# A nanobody against an HxlR-family regulator

The target is a bacterial transcriptional regulator of the HxlR family. Its site combines helical surface, strands and adjoining loops.

Target sequence: MKRLRKTYGCPVELSLDFVGGKWKTVILAWLKEAPHRYNELRARLPDISDKVLTERLKDLEMLGLITKAQAPGQPGVQLYLLTERGESLRPVLDALYAWGADMAHELKVSVGTPRPRQRRRYRQEEPEPA

Starting nanobody (VHH): EVQLVESGGGLVQAGGSLRLSCAASGFSISTGRLYWYRQAPGKEREWVAAIGFRDKLYYADSVKGRFTISRDNSKNTVYLQMNSLKPEDTAVYYCNVIVEDSSGILLAYWGQGTQVTVSS

Predicted structure:
């Protein structure tokens, strides 16, 4: 387990030891959505190197935030997934996503290929240019 | 011997309802983490709903308020009740269960999927 300090100046400092840095939080955000194989995570994060991804996954395991599951009958297939401690971060990860999405819109920054919000039938009845 | 089998898919008109079942044999779901996913043609697999730790329920925004995940431990079965179905819900739906065996090893099981088609 990664060593933690016995005291912190404020709770945010402790939180940053867990999720600080770009890659750990983004990995957790994908694992919040689903368990992933290593190569699936790698594909989600095209700019991460194998060395960095491996190191971040090890750090997250040592912090008790993620673990691995085996697929019986499929040797060598392992999925990364959140632990209970990792799942407790879900409200934090959701808030970061929402804030980042708002900021991307405000700053006109392009983010991945977001799943388009499907227009519901009742929403499609709102005025549109015709 | 160990199986996870989805059923209950089919053709339904928009606005209709379906209940998907995911029956497990060879292992117990009572302490498992339970997930439903879906995959439409030409799209990536998308998470839909989950029963996580301490039976907390989670839903994707696209289905919140319309879908309900549940489990029946006596029947060793996971359910997805889908109401107010839309053509956009058309997909193959997959069940995923993650359980801990007696040795503490986490095991992930997947079903074969069941087709849901929503016509307008």
């Amino acid at each position: 387990m990664k060593r933690l300090r016995k005291t912190y100046g404020c709770p945010v400092e402790l939180s940053l030891d867990f999720v600080g840095g770009k890659w750990k939080t983004v990995i957790l955000a994908w694992l919040k959505e689903a368990p992933h194989r290593y190569n699936e995570l790698r594909a989600r994060l095209p700019d991460i190197s194998d060395k960095v991804l491996t190191e971040r996954l090890k750090d997250l395991e040592m912090l008790g935030l993620i673990t691995k599951a085996q697929a019986p009958g499929q040797p060598g297939v392992q999925l990364y997934l959140l632990t209970e401690r990792g799942e407790s971060l879900r409200p934090v990860l959701d808030a970061l996503y929402a804030w980042g999405a708002d900021m991307a819109h405000e700053l006109k920054v392009s983010v991945g290929t977001p799943r388009p919000r499907q227009r519901r039938r009742y929403r499609q009845e709102e005025p549109e240019p015709a | 011997e160990v199986q996870l089998v989805e059923s209950g898919g089919g053709l339904v008109q928009a606005g209709g309802s379906l209940r998907l079942s995911c029956a497990a044999s060879g292992f117990s779901i009572s302490t498992g983490r339970l997930y439903w996913y879906r995959q439409a043609p030409g799209k990536e697999r998308e998470w839909v709903a989950a029963i996580g730790f301490r039976d907390k329920l989670y839903y994707a925004d696209s289905v919140k308020g319309r879908f309900t995940i549940s489990r029946d431990n006596s029947k060793n079965t996971v359910y997805l009740q889908m109401n107010s179905l839309k053509p956009e819900d058309t997909a193959v739906y997959y069940c995923n269960v993650i359980v801990e065996d007696s040795s503490g090893i986490l095991l992930a099981y997947w079903g074969q999927g069941t087709q849901v088609t929503v016509s307008s």

All structures and binding effects here are computed and still await experimental confirmation. Numbering is sequential along each chain, not by an antibody scheme. Swaps are always in the binder, and each mutant is compared with the parent sequence, the best design up to that point.

At the start, binder CDR3 runs along the target strand around Gln70, while CDR1 and CDR2 lie near target residues Leu81 to Arg90.

## The CDR loops across the site

Swapping leucine 34 to alanine, leucine 57 to threonine and leucine 107 to tryptophan produces tighter predicted binding. Positions 34 and 57 make no steady target contact before or after. Leu107 rested on target Pro72, and the broader Trp107 also covers target Gln70. The pose shifts too: binder Tyr35 gains a hydrogen bond to target Glu87, while binder Phe53 loses some packing. No single swap can take the credit, and all three enter the parent sequence.

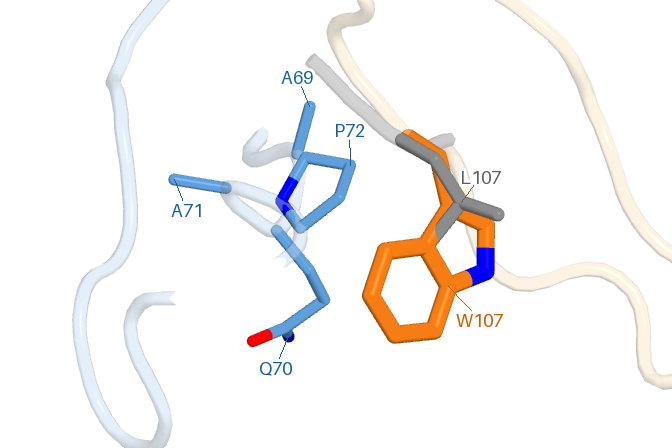
Leucine 107 to tryptophan near target Gln70 and Pro72, with the old side chain gray, the new one orange and target residues blue. Throughout, dashed lines are the polar contacts of just the one model drawn; the discussion ignores those that don't recur across predictions.

Under tyrosine 35 to histidine, phenylalanine 53 to tyrosine and tyrosine 58 to glutamine, predicted affinity hardly moves. His35 keeps the hydrogen bond to target Glu87, and Tyr53 trades packing on target Glu84 for a backbone hydrogen bond. Gln58 still reaches target Glu87 but leaves Arg90 and Pro91, so that aromatic packing seems dispensable in this combination. The parent stays.

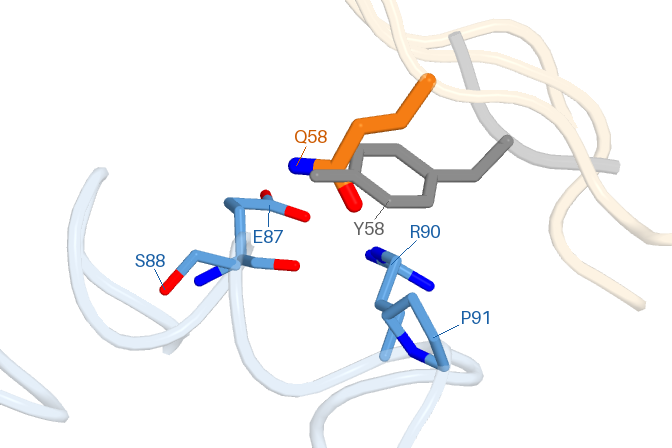
Tyrosine 58 to glutamine beside target Glu87, Arg90 and Pro91.

Phenylalanine 53 to glutamine, tryptophan 107 to tyrosine and alanine 108 to threonine have essentially no effect on modelled binding and are not kept. Gln53 adds a backbone hydrogen bond to target Glu84, and Tyr107 covers the same residues as tryptophan. Thr108 preserves the main-chain hydrogen bond with target Gln70, a bond that needs no particular side chain.

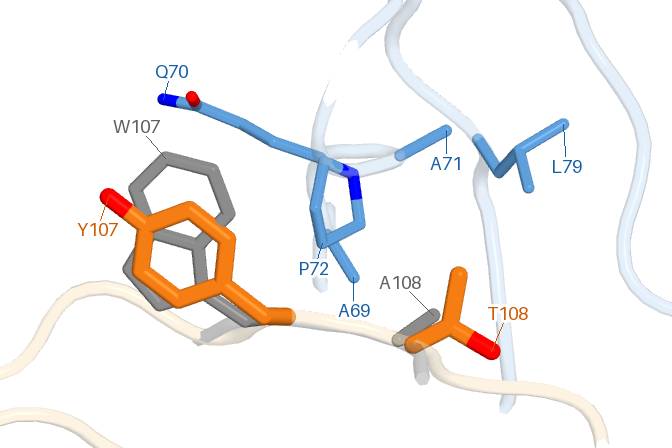
Alanine 108 to threonine and tryptophan 107 to tyrosine along target Ala69 to Pro72.

Arginine 33 to isoleucine, arginine 54 to lysine and isoleucine 105 to phenylalanine are predicted to be very harmful. In the parent, Arg33 hydrogen-bonds to the backbone of target Leu82, Arg54 forms a salt bridge with target Glu84, and Ile105 grazes target Gln70. The mutant has no reliable pose, so the cause cannot be traced.

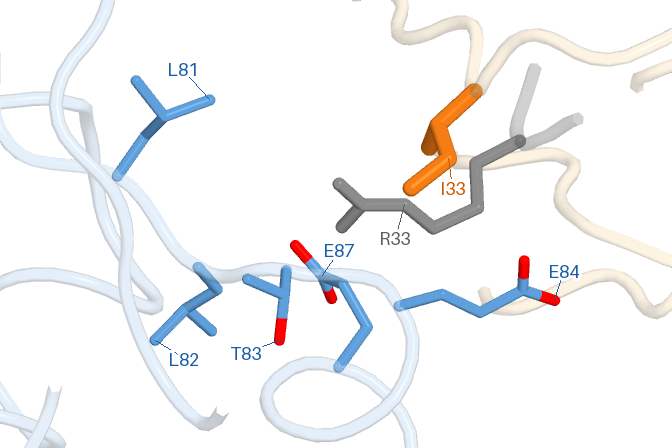
Arginine 33 to isoleucine near target Leu82, Thr83 and Glu84.

For the mutant with arginine 54 to glycine, tyrosine 58 to glutamine and tyrosine 109 to asparagine, predicted affinity falls sharply. It cannot be placed with confidence. Gln58 was tolerated earlier, so suspicion falls on losing the salt bridge to target Glu84 or the Tyr109 ring that lay against target Pro72.

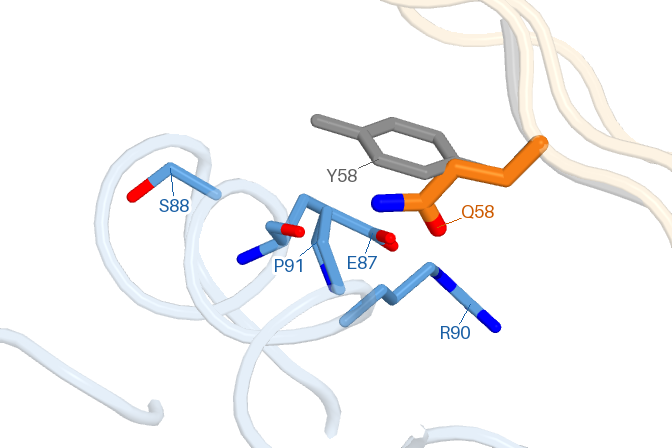
Tyrosine 58 to glutamine, laid onto the parent's pose beside target Glu87, Arg90 and Pro91.

Phenylalanine 53 to asparagine, arginine 54 to tyrosine and tryptophan 107 to asparagine produce about equivalent predicted binding, leaving the parent in place. Asn53 adds a backbone hydrogen bond to target Glu84, Tyr54 gives up the salt bridge, and Asn107 touches only target Pro72. The salt bridge therefore looks nonessential, which points toward Tyr109 in the previous mutant.

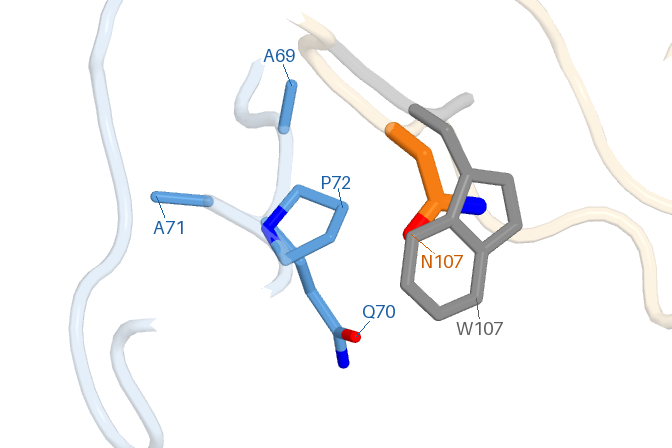
Tryptophan 107 to asparagine near target Gln70 and Pro72.

## CDR3 along the target strand

Under isoleucine 105 to methionine, alanine 108 to lysine and tyrosine 109 to aspartate, computed affinity moves steeply downward. No dependable pose emerges. The parent's Ala108 pairs with the backbone of target Gln70, and Tyr109 covers target Pro72. Aspartate plausibly makes a poor partner for the nonpolar proline ring, though the other swaps may contribute.

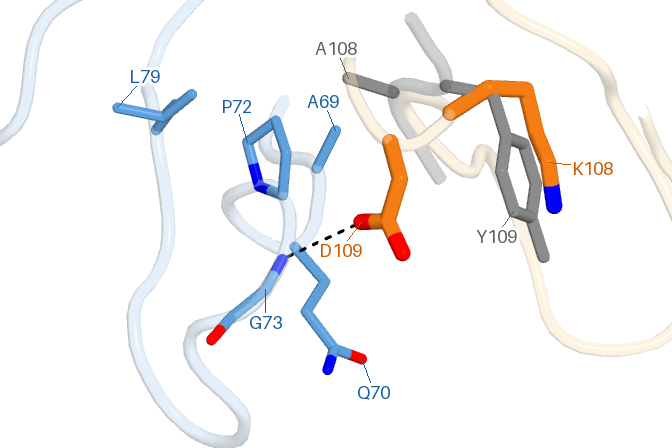
Alanine 108 to lysine and tyrosine 109 to aspartate near target Gln70 and Pro72.

Tyrosine 35 to proline, leucine 106 to aspartate and tyrosine 109 to phenylalanine severely impair predicted binding. The pose is again uncertain. Proline cannot replace the Tyr35 hydrogen bond to target Glu87, and aspartate puts a charge where Leu106 lay on target Thr67 and Ala69. Either could explain the loss, so this says little about Phe109.

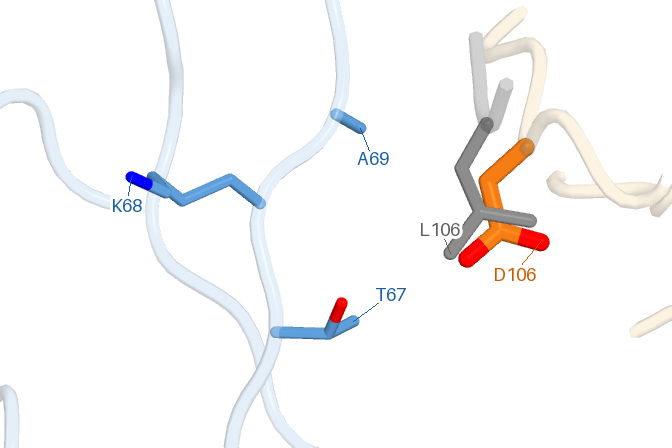
Leucine 106 to aspartate, laid onto the parent's pose beside target Thr67, Lys68 and Ala69.

Isoleucine 98 to threonine, alanine 108 to serine and tyrosine 109 to aspartate are strongly detrimental to modelled binding. No credible complex is found. Ile98 had sat against target Leu81, so the mutant may weaken two nonpolar contacts at once, there and at target Pro72.

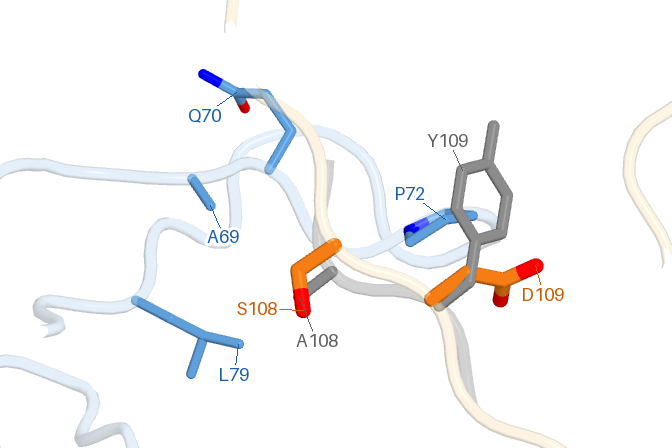
Alanine 108 to serine and tyrosine 109 to aspartate, laid onto the parent's pose near target Gln70 and Pro72.

## CDR1 beside the target helix

For the tyrosine 35 to arginine mutant, predicted affinity falls. Tyr35 both hydrogen-bonds to and packs against target Glu87. Arginine forms a salt bridge there instead, but also comes close to target Arg90. Repulsion and lost packing probably outweigh the new ion pair.

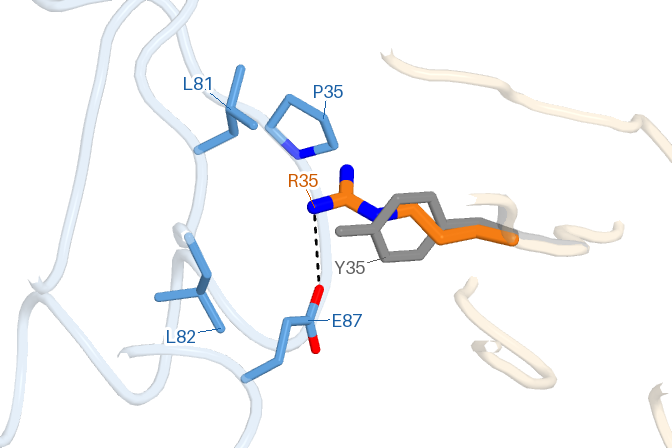
Tyrosine 35 to arginine near target Glu87, with the old binder laid onto the new pose.

Arginine 33 to leucine produces roughly equivalent computed binding and is not adopted. The hydrogen bond to the backbone of target Leu82 disappears, but packing extends from target Thr83 to Glu84 and Glu87, which may compensate.

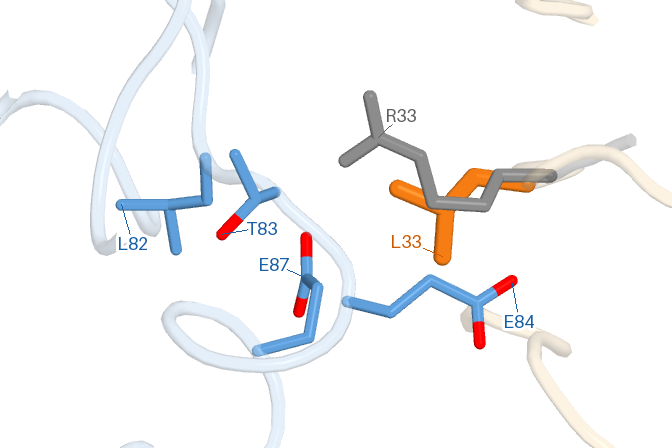
Arginine 33 to leucine near target Thr83, Glu84 and Glu87, with the old binder laid onto the new pose.

## The rim of the interface

Under glutamate 100 to arginine, predicted affinity moves upward. Neither side chain touches the target steadily. Nearby, binder Ile105 settles onto target Gln70 and binder Leu106 leaves target Thr67. These contacts do not explain the gain, which may reflect overall charge or loop shape. Arg100 joins the parent sequence.

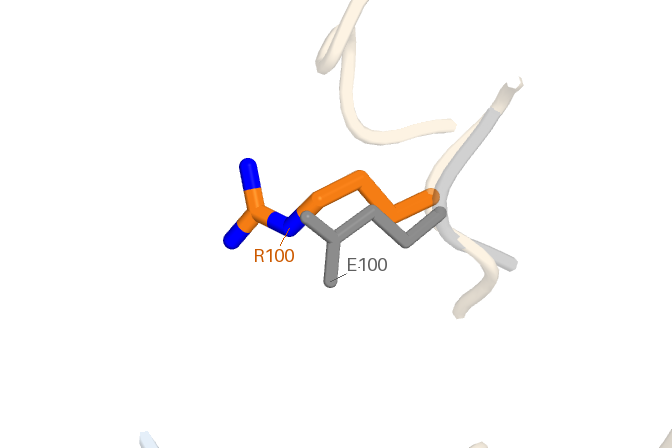
Glutamate 100 to arginine, with no target residue close enough to draw.

Threonine 31 to asparagine, phenylalanine 53 to glutamine and aspartate 55 to glycine improve predicted binding. Positions 31 and 55 have no steady contact either way, and Gln53 keeps the backbone hydrogen bond to target Glu84 while shedding the packing. Removing an acid from the loop facing that glutamate could help, but no swap is isolated. All three are carried forward.

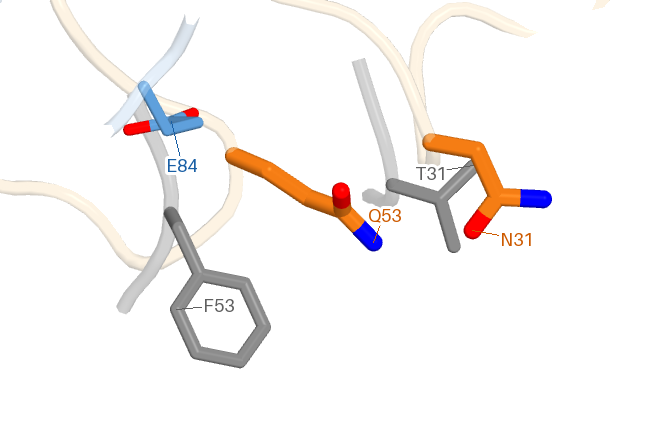
Phenylalanine 53 to glutamine and threonine 31 to asparagine, shown with target Glu84.

## The helix and strand faces

Arginine 33 to asparagine, glycine 52 to arginine and tyrosine 58 to tryptophan are expected to harm binding greatly. Arg52 gains a salt bridge with target Glu84, which glycine only brushed, but the pose shifts. Asn33 loses its hold on the target, Trp58 merely skims target Glu87, and binder Tyr35 and Gln53 lose their hydrogen bonds. The added bulk may push the binder off the helix.

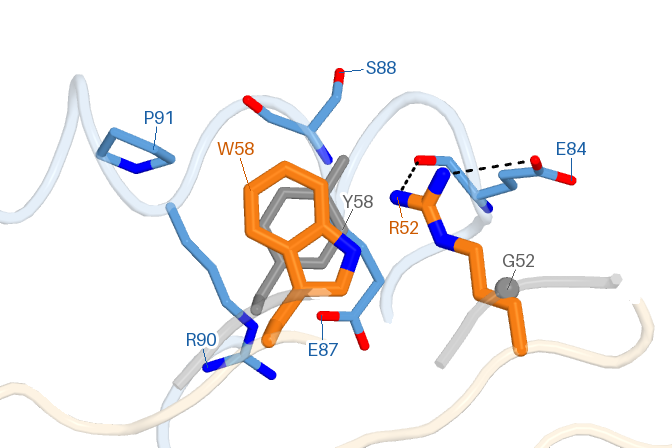
Tyrosine 58 to tryptophan and glycine 52 to arginine near target Glu84, Glu87 and Arg90.

With isoleucine 105 to tyrosine, tryptophan 107 to tyrosine and tyrosine 109 to leucine, modelled affinity falls a long way. Tyr105 loses target Gln70 and Tyr107 loses target Ala71, while Leu109 still touches target Pro72. Tyr107 was tolerated before, making the other two swaps likelier causes, although the contact changes look small for such a drop.

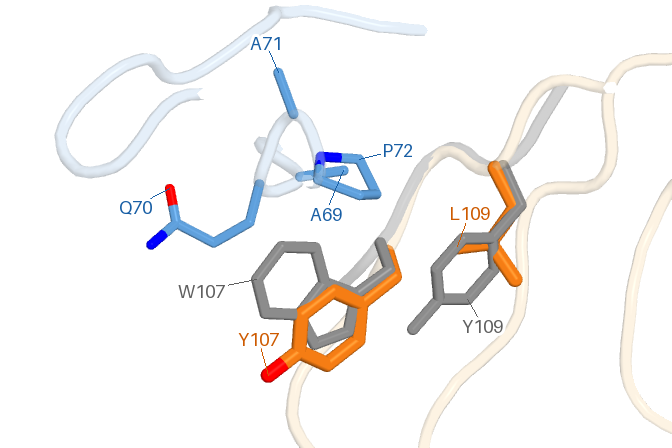
Tryptophan 107 to tyrosine and tyrosine 109 to leucine beside target Gln70, Ala71 and Pro72.

Isoleucine 105 to tyrosine, leucine 106 to serine and tryptophan 107 to leucine produce looser predicted binding. Ser106 keeps the packing on target Ala69 and the main-chain bond with target Gln70. Tyr105 again makes no steady contact, and Leu107 reaches only target Pro72. The loss is milder than in the previous mutant, perhaps because Tyr109 remains.

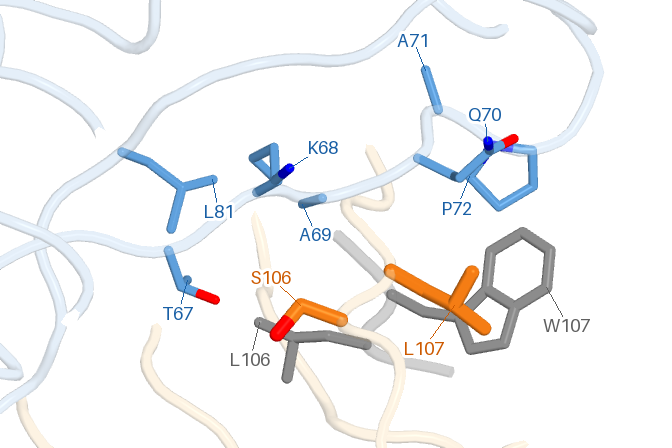
Leucine 106 to serine and tryptophan 107 to leucine along target Thr67 to Pro72.

## The whole interface

The best design carries Asn31, Ala34, Gln53, Gly55, Thr57, Arg100 and Trp107. It is predicted to bind far better than the start, with moderate confidence in its interface.

Final sequence: EVQLVESGGGLVQAGGSLRLSCAASGFSISNGRAYWYRQAPGKEREWVAAIGQRGKTYYADSVKGRFTISRDNSKNTVYLQMNSLKPEDTAVYYCNVIVRDSSGILWAYWGQGTQVTVSS

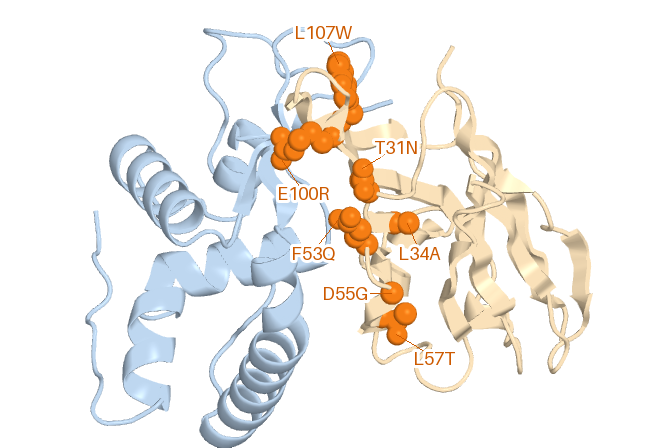
The final complex, with the target pale blue, the binder pale orange and side chains that differ from the start as orange spheres.

The predictions favor a CDR3 whose residues 106 and 108 pair through their backbone with target Gln70, supported by nonpolar packing from binder Ile98, Ile105 and Leu106. Binder Trp107 and Tyr109 cover target Pro72. Position 107 tolerates some change, whereas every mutant replacing Ile105 or Tyr109 fares worse, though neither is changed alone.

At the helix, they favor a neutral hydrogen-bonding ring at binder position 35 for target Glu87. Position 33 accepts arginine or leucine, position 53 is permissive, and position 58 takes tyrosine or glutamine. Away from direct contact, arginine is preferred to glutamate at 100. The predictions argue against arginine at 35 beside target Arg90 and, less certainly, against added bulk at 52 and 58 or aspartate at 106 and 109.